# Substitutions in a minibinder against an archaeal NADH dehydrogenase

The target is an NADH dehydrogenase, or possibly one domain of it, from an unclassified Candidatus Bathyarchaeota.

Target sequence: MEHAESHRVVVDRVFEKYRDQNPIQSALIPVLQGVQAELGYIPEQALDRVSQLLGLPTSHVYGVATFYHQFRLVPRGQHMITVCRGTACHVKGSLEVNELIKNELGITEQSDTSRDGLFTLQQVRCVGACGLAPVIKVDDEFFGKMDPAKVRAILAKYRKGGGAR

Starting binder: DEKFRILVNWAKYLVDFLIKENSEYEVEEYADEFVDRNGKLFGLSKREVRRIKREMRRFIRRRYRELQ

This is the structural model for those sequences.
């Protein structure tokens, strides 16, 4: 299932949901979203298959896929770090926490994943747990009242435990 | 004509994802940039691009009204 054929099967299955779209090219974004939901990212082979199925030039497909950060073209890191961007978290320094994590992991606007493949950083709106702001989540574990020392300690924890595999 | 409708539909899908995490103003700016970039790729006239932008602003306003 690591073959290009398995990526093609996923694309074709997702595309089938939209084959009645008129014009068919209108299905580009929902097909890309569906592929990402199933694979966690959109491999190059999947982009090529989408181009074939929709009759769109590969350059157009890639241009759309790279326009908005929601689409992933690289695999996710082993651990997902989620920074809350809600109003309460913003007032209490979530932007500073986010920037610190980006600096510690070497994350840029081009890449949301650390070079060692351990961490991917994303931002979401706060779900209303404002008493613990700033809040981050690593995989399924929440960490509140974040500050620079906690950021470094948490990253070190997951580098030792998460990176041992 | 067909390219016009394709781009409008792409932009609508994009907007529906953007509204989950962005303000109305931010979504309008993203949509404008998206329409400009892809309008150029499709060879749409500046008038057609402007028309799409007006349609998208109405769509965005409607979506935010529905969220309140």
């Amino acid at each position: 299932m690591e073959h290009a054929e398995s990526h093609r099967v996923v694309v074709d299955r997702v595309f089938e949901k939209y084959r009645d779209q008129n014009p068919i090219q209108s299905a580009l974004i929902p097909v890309l979203q569906g592929v990402q939901a199933e694979l966690g990212y959109i491999p190059e082979q999947a982009l090529d298959r989408v181009s074939q199925l929709l009759g769109l030039p590969t350059s157009h497909v890639y241009g759309v896929a790279t326009f908005y950060h929601q689409f992933r073209l690289v695999p996710r890191g082993q651990h997902m770090i989620t920074v809350c961007r809600g109003t309460a978290c913003h007032v209490k320094g979530s932007l500073e926490v986010n920037e610190l994590i980006k600096n510690e992991l070497g994350i840029t606007e081009q890449s949301d994943t650390s070079r060692d493949g351990l961490f991917t950083l994303q931002q979401v709106r706060c779900v209303g747990a404002c008493g613990l702001a700033p809040v981050i989540k690593v995989d399924d574990e929440f960490f509140g009242k974040m500050d620079p020392a906690k950021v470094r300690a948490i990253l070190a924890k997951y580098r030792k435990g998460g990176g041992a595999r | 004509d067909e390219k016009f409708r394709i781009l409008v539909n792409w932009a609508k899908y994009l907007v529906d994802f953007l509204i989950k995490e962005n303000s109305e103003y931010e979504v309008e700016e993203y949509a404008d940039e998206f329409v400009d970039r892809n309008g150029k790729l499709f060879g749409l006239s500046k008038r057609e691009v402007r028309r799409i932008k007006r349609e998208m602003r109405r769509f965005i306003r409607r979506r935010y009204r529905e969220l309140q």

All structures and outcomes here come from computational prediction, and none is a laboratory measurement.

## The binder's first two helices and connecting loop

The first variant changes phenylalanine 17 to leucine and leucine 18 to tryptophan, and is predicted to bind more weakly than the starting design. Both positions lie in helix 1. Neither design has a reliable placement on the target, so contacts cannot explain the difference, and the starting design remains the baseline.

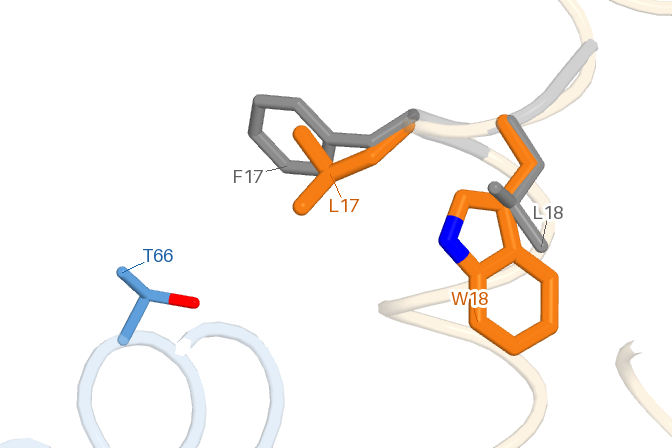
Phenylalanine 17 to leucine and leucine 18 to tryptophan near target Thr66, with the old binder overlaid on the new pose; old side chains are gray, new ones orange and target residues blue. The close-ups each come from a single predicted structure, whose polar contacts are dashed; some don't hold up in repeat predictions, and the text doesn't count them.

With phenylalanine 17 to tryptophan, lysine 20 to glutamine, asparagine 22 to leucine and tyrosine 30 to phenylalanine, the modelled interface deteriorates. These substitutions span helix 1, the loop and helix 2. They make the binder more hydrophobic, but its position on the target stays uncertain.

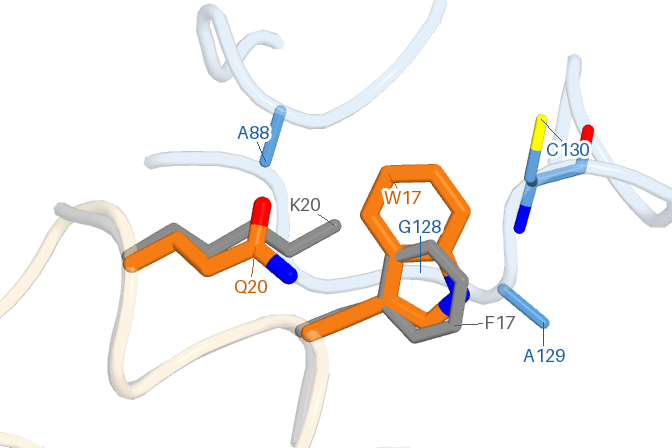
Phenylalanine 17 to tryptophan and lysine 20 to glutamine, with the old binder overlaid on the new pose, near target Ala88, Gly128, Ala129 and Cys130.

Changing arginine 5 to alanine and asparagine 22 to phenylalanine also weakens predicted binding. Helix 1 loses a positive charge and the loop trades an amide for a ring, with no dependable contacts to interpret.

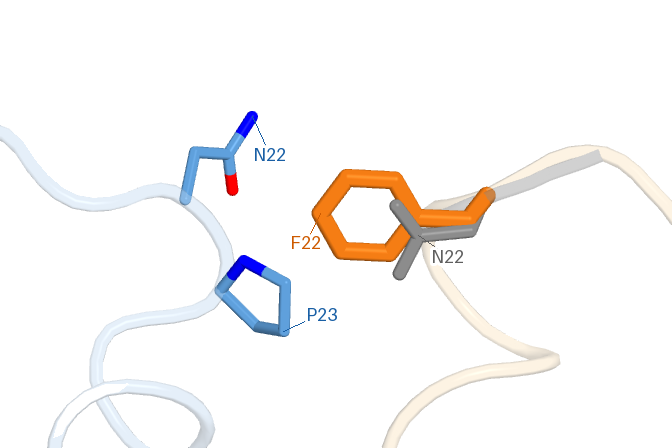
Asparagine 22 to phenylalanine, with the old binder overlaid on the new pose, near the target's Asn22 and Pro23.

The next variant combines glutamate 2 to leucine, phenylalanine 17 to glutamine, glutamate 21 to methionine and phenylalanine 34 to tyrosine, and is predicted to bind more weakly. Removing two negative charges from helix 1, alongside the two aromatic changes, still yields no well-defined complex.

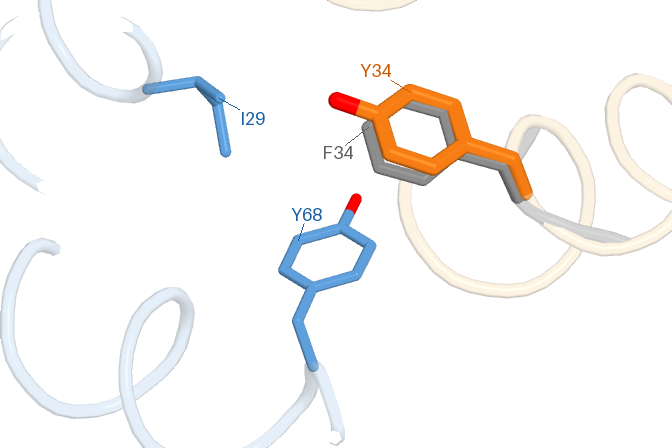
Phenylalanine 34 to tyrosine, with the old binder overlaid on the new pose, near target Ile29 and Tyr68.

For glutamate 2 to alanine, glutamate 21 to methionine, tyrosine 30 to valine and arginine 37 to tyrosine, the modelled interface again deteriorates. Three charged side chains across the two helices become neutral, but the binding mode remains unresolved. None of the substitutions so far is carried forward.

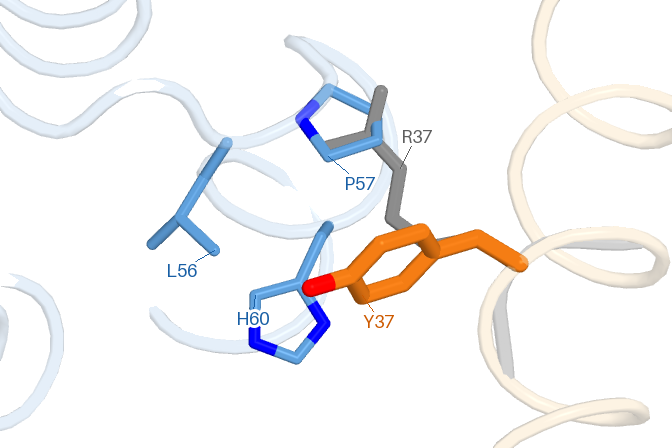
Arginine 37 to tyrosine, with the old binder overlaid on the new pose, near target Leu56, Pro57 and His60.

## Helix 2 and its neighbors

A variant with lysine 20 to phenylalanine, tyrosine 30 to leucine and leucine 41 to phenylalanine is predicted to bind far more tightly, and becomes the baseline. The binder now has a defined position. In helix 2, Leu30 rests against the target's Tyr68, and Phe41 meets the target's Pro57 and His60, while Phe20 in helix 1 makes no consistent contact with the target. Leucine suits the face of a tyrosine ring, and phenylalanine offers a flat surface to proline and histidine. These contacts may secure helix 2 at separate points, although no substitution is tested alone.

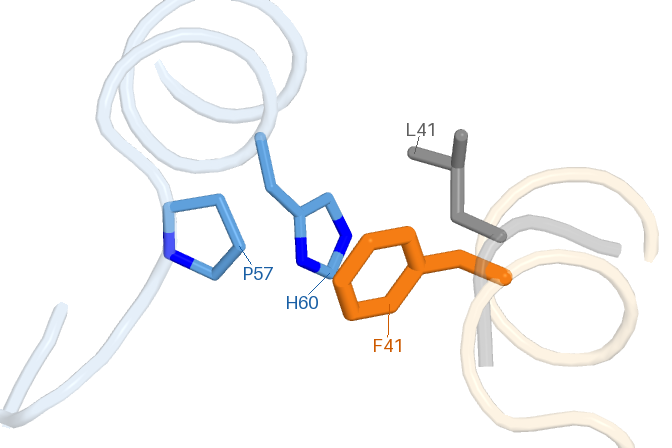
Leucine 41 to phenylalanine, with target Pro57 and His60.

When asparagine 22 to aspartate, arginine 37 to glutamine and asparagine 38 to histidine are combined, the modelled interface deteriorates sharply and the placement becomes unreliable. In the baseline, the binder's Asn22 hydrogen-bonds to target Tyr68, its Asn38 hydrogen-bonds to target His60, and its Arg37 grazes target Phe67. Aspartate lacks the amide's donor group and histidine has a different shape, so either bond may be disrupted. The baseline is retained.

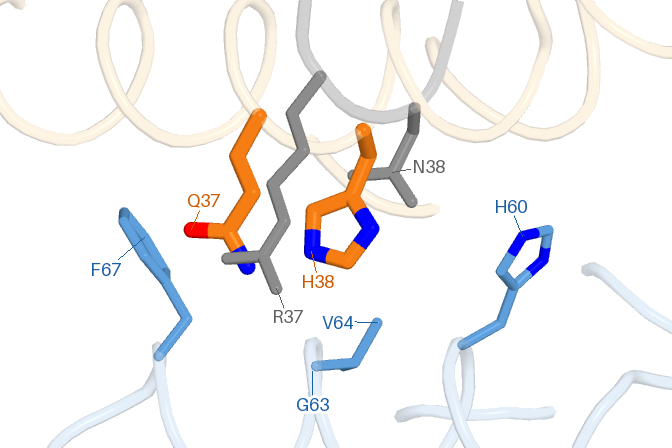
Asparagine 38 to histidine and arginine 37 to glutamine, with target His60, Gly63, Val64 and Phe67.

Leucine 14 to tyrosine, phenylalanine 34 to tyrosine and arginine 37 to phenylalanine together give much weaker predicted binding and are not kept. All three original side chains reach the target's Phe67, Leu14 from helix 1 and the others from helix 2, and Phe34 also contacts target Val64. The variant has no dependable binding mode. Extra rings and hydroxyl groups may crowd this nonpolar patch.

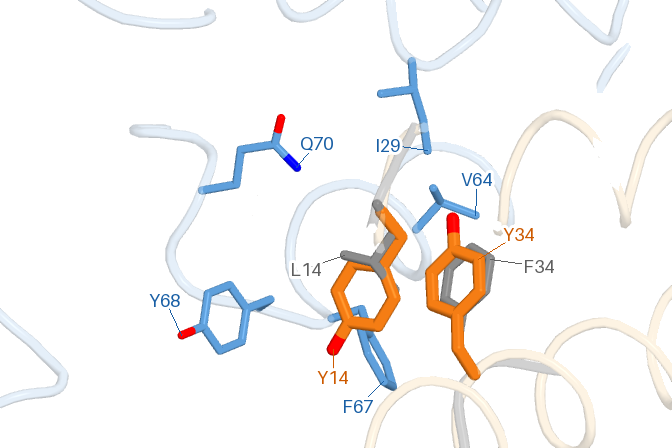
Leucine 14 to tyrosine and phenylalanine 34 to tyrosine, overlaid on the earlier pose, with target Ile29, Val64, Phe67, Tyr68 and Gln70.

## Helix 1 and the adjoining face of helix 2

The variant with arginine 5 to phenylalanine, tyrosine 13 to tryptophan and phenylalanine 34 to valine is predicted to bind far more weakly, and cannot be placed with confidence. In the baseline, which stands, the binder's Arg5 only brushes target Pro23 and Ser26, whereas its Tyr13 lies against target Ile29 and Pro30. Tryptophan may be too broad there, and valine probably leaves a gap where Phe34 covers target Val64 and Phe67.

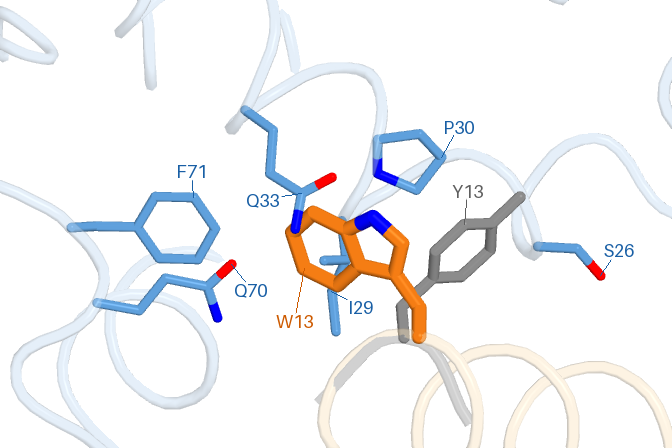
Tyrosine 13 to tryptophan, overlaid on the earlier pose, with target Ser26, Ile29, Pro30, Gln33, Gln70 and Phe71.

The modelled interface deteriorates greatly with glutamate 2 to tryptophan, arginine 5 to leucine, phenylalanine 17 to leucine and phenylalanine 41 to tyrosine. Here the contacts can still be read. The binder's Trp2 and Leu5 both sit against target Pro23. Leu17 keeps target Tyr68 but exchanges Gln70 for Gln33, and Tyr41 keeps target His60 but loses Pro57.

Although the binder's Leu14 gains contact with target Tyr68, its Glu21 and Asn22 lose their hydrogen bonds to that residue and its Leu30 loses contact with it. This loosening around Tyr68 may explain the decline, and it shows that substitutions can disturb contacts made by unchanged residues. The variant is set aside.

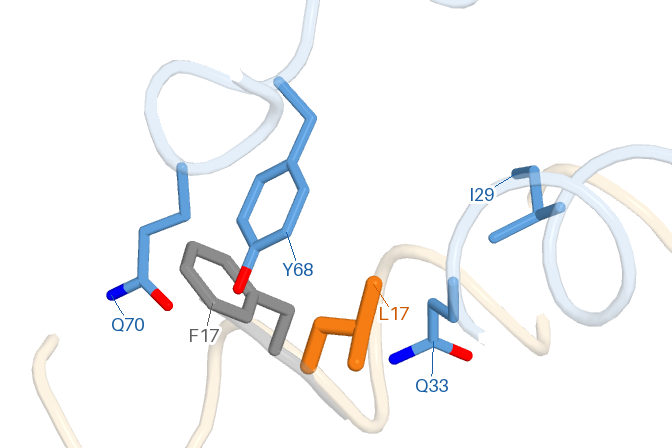
Phenylalanine 17 to leucine, with target Ile29, Gln33, Tyr68 and Gln70.

Substituting isoleucine 6 to alanine, arginine 37 to lysine and phenylalanine 42 to isoleucine gives far weaker predicted binding and an uncertain placement, leaving the baseline unchanged. The binder's Ile6 contacts target Pro23 and Gln25, and its Phe42, in helix 2, contacts target His60. Shrinking both probably removes useful nonpolar surface. Lysine preserves the charge at position 37, but its own effect cannot be separated.

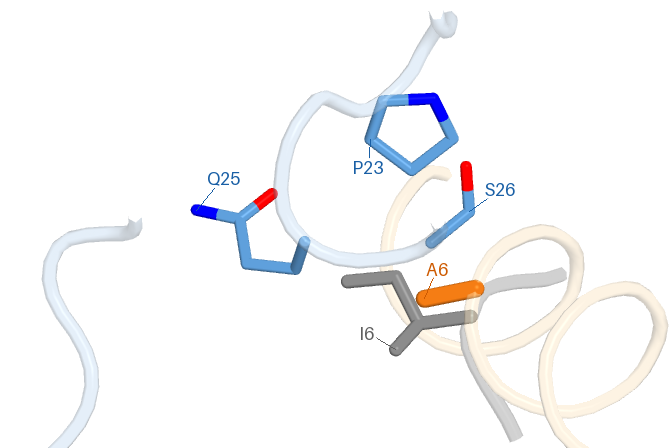
Isoleucine 6 to alanine, with target Pro23, Gln25 and Ser26.

## The surface along the target's Gly63 to Phe71

With asparagine 38 to phenylalanine and glutamate 55 to methionine, the modelled interface improves, and both substitutions enter the baseline. The binder's Asn38 hydrogen bond to target His60 gives way to Phe38 lying over target Gly63 and Val64. Glycine has no side chain and leaves room on a helix surface for a ring, so nonpolar burial plausibly outweighs the lost bond. The gain comes even though binder Trp10 loses target His60 and binder Phe41 loses target Pro57. Position 55, in helix 3, has no stable target contact before or after, though an indirect contribution remains possible.

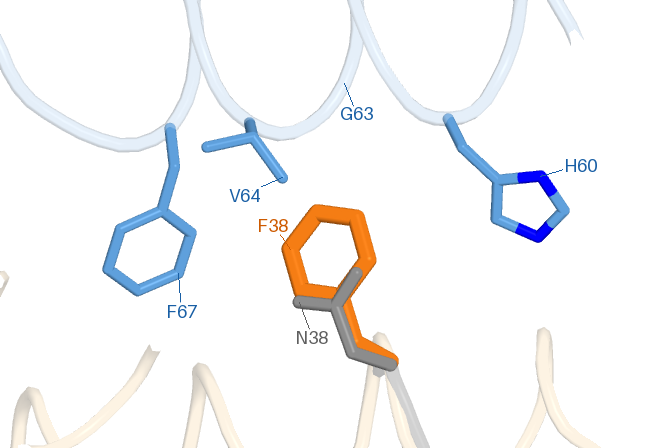
Asparagine 38 to phenylalanine, with target His60, Gly63, Val64 and Phe67.

A variant carrying phenylalanine 17 to histidine, glutamate 21 to tyrosine and phenylalanine 38 to valine is predicted to bind much more weakly and is not adopted. It has no reliable placement. In the baseline, the binder's Phe17 contacts target Tyr68 and Gln70, and its Glu21 hydrogen-bonds to target Tyr68 and His69. Histidine is more polar than phenylalanine, tyrosine cannot reproduce a carboxylate, and valine may be too short to cover target Gly63 and Val64. Any of these could contribute.

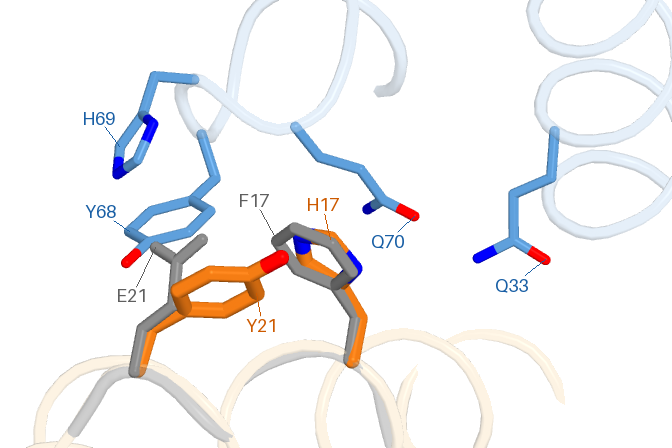
Glutamate 21 to tyrosine and phenylalanine 17 to histidine, overlaid on the earlier pose, with target Gln33, Tyr68, His69 and Gln70.

Arginine 5 to threonine, phenylalanine 17 to methionine, leucine 18 to isoleucine and phenylalanine 20 to threonine together give tighter predicted binding, and this variant becomes the baseline. All four lie in helix 1. Thr5 retains contact with target Pro23, Ile18 retains target Tyr68, and position 20 still has no lasting target contact. Met17 keeps target Tyr68 and Gln70 and adds Gln33 and Phe71. Its flexible, unbranched chain may follow this surface better than a rigid ring or a branched leucine, although the gain belongs to the set as a whole.

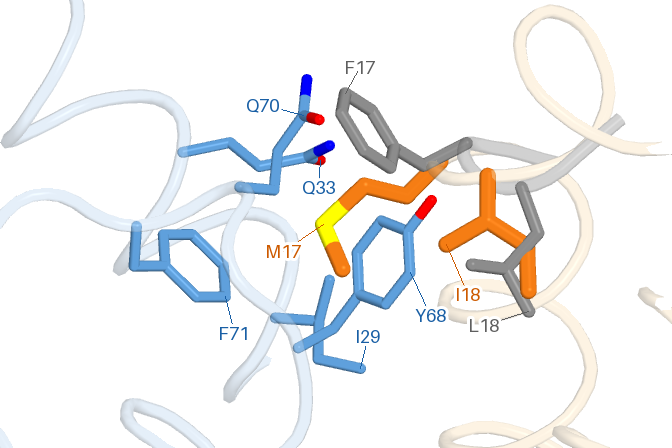
Phenylalanine 17 to methionine and leucine 18 to isoleucine, with target Ile29, Gln33, Tyr68, Gln70 and Phe71.

## Side chains facing the target's Pro23, Phe67 and Tyr68

After glutamate 2 to tyrosine, isoleucine 6 to leucine, isoleucine 18 to valine and phenylalanine 34 to isoleucine, the modelled interface deteriorates severely, so the baseline stays. The binder's Glu2 and Ile6 both contact target Pro23 in the baseline, while the variant's position is unresolved. Three substitutions preserve hydrophobicity but alter branching or size. The smaller side chains at 18 and 34 may fit less closely against target Tyr68 and Phe67, respectively.

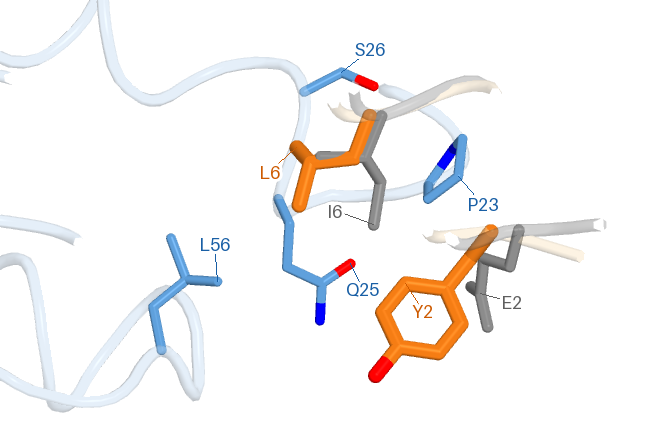
Isoleucine 6 to leucine and glutamate 2 to tyrosine, overlaid on the earlier pose, with target Pro23, Gln25, Ser26 and Leu56.

With glutamate 21 to arginine and leucine 30 to glutamate, the binder is predicted to bind more weakly, and neither substitution is kept. Glu21 hydrogen-bonds to target Tyr68, whereas Arg21 only skims target Gln70. Glu30 preserves leucine's contact with Tyr68 and adds a hydrogen bond to it, and binder Leu14 also gains contact with that ring. However, binder Asn22 loses its bond to Tyr68, and binder Phe34 loses target Val64. The new bond apparently does not repay these losses and the likely cost of partly burying a charge.

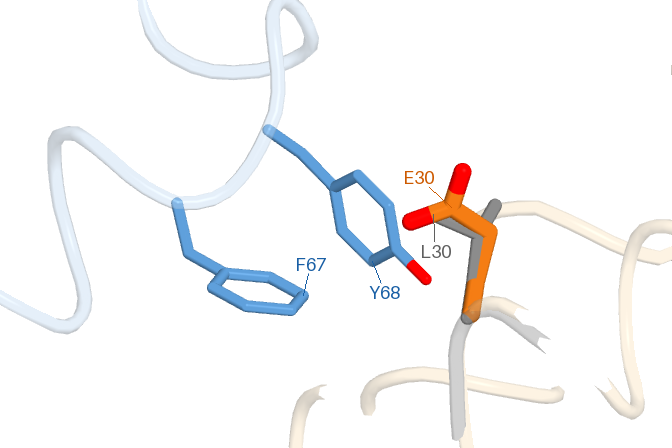
Leucine 30 to glutamate, with target Phe67 and Tyr68.

Combining threonine 5 to tyrosine, glutamate 33 to histidine and phenylalanine 34 to valine gives far weaker predicted binding, with no trustworthy placement. In the baseline, the binder's Thr5 contacts target Pro23, and its Glu33 and Phe34 both lie against target Phe67. Valine again removes the ring at position 34, which probably contributes, though the other substitutions may also matter.

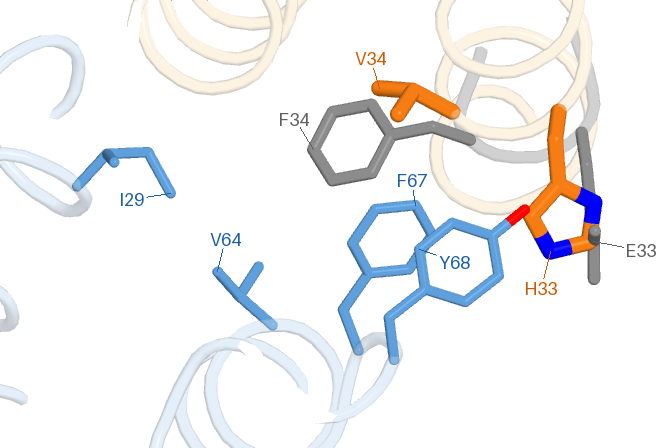
Phenylalanine 34 to valine and glutamate 33 to histidine, with target Ile29, Val64, Phe67 and Tyr68.

## The overall interface

The best design is the baseline that introduced Met17. It is predicted to bind far more tightly than the start, with a confidently modelled interface. It differs from the start by Thr5, Met17, Ile18, Thr20, Leu30, Phe38, Phe41 and Met55.

Final binder: DEKFTILVNWAKYLVDMIITENSEYEVEELADEFVDRFGKFFGLSKREVRRIKRMMRRFIRRRYRELQ

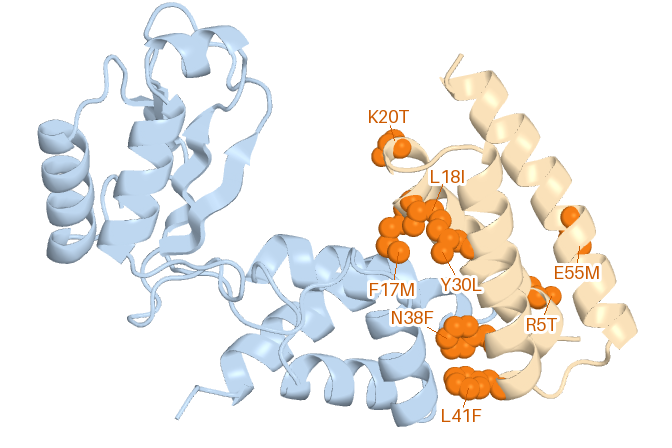
The final complex, with the target pale blue, the binder pale orange and side chains that differ from the start as orange spheres.

The predictions favor a largely nonpolar face formed by two helices and edged with hydrogen bonds. In helix 1, binder Glu2, Thr5 and Ile6 cover target Pro23, and Asn9 hydrogen-bonds to target Ser26. Binder Trp10, never varied, bonds to the backbone of target Gln25 and contacts Ser26, Leu28, Leu56 and Val64. Binder Tyr13 lies on target Ile29 and Pro30 and bonds to Gln21.

Around the target's Tyr68, the predictions favor flexible methionine at binder position 17, aliphatic side chains at 18 and 30, and hydrogen bonds from Glu21 and Asn22. Along the target helix from His60 to Phe67, they favor phenylalanines at binder positions 34, 38 and 41, with Leu14, Glu33 and Arg37 also enclosing target Phe67.

Because every variant combines substitutions, these preferences are inferences. The predictions argue against shrinking binder positions 6, 34 and 38, adding bulk at 13 and 14, or placing a charge at 30. Above all, they favor keeping Phe34 and the hydrogen bonds to target Tyr68, since every variant that replaces Phe34, Glu21 or Asn22 is predicted to bind more weakly.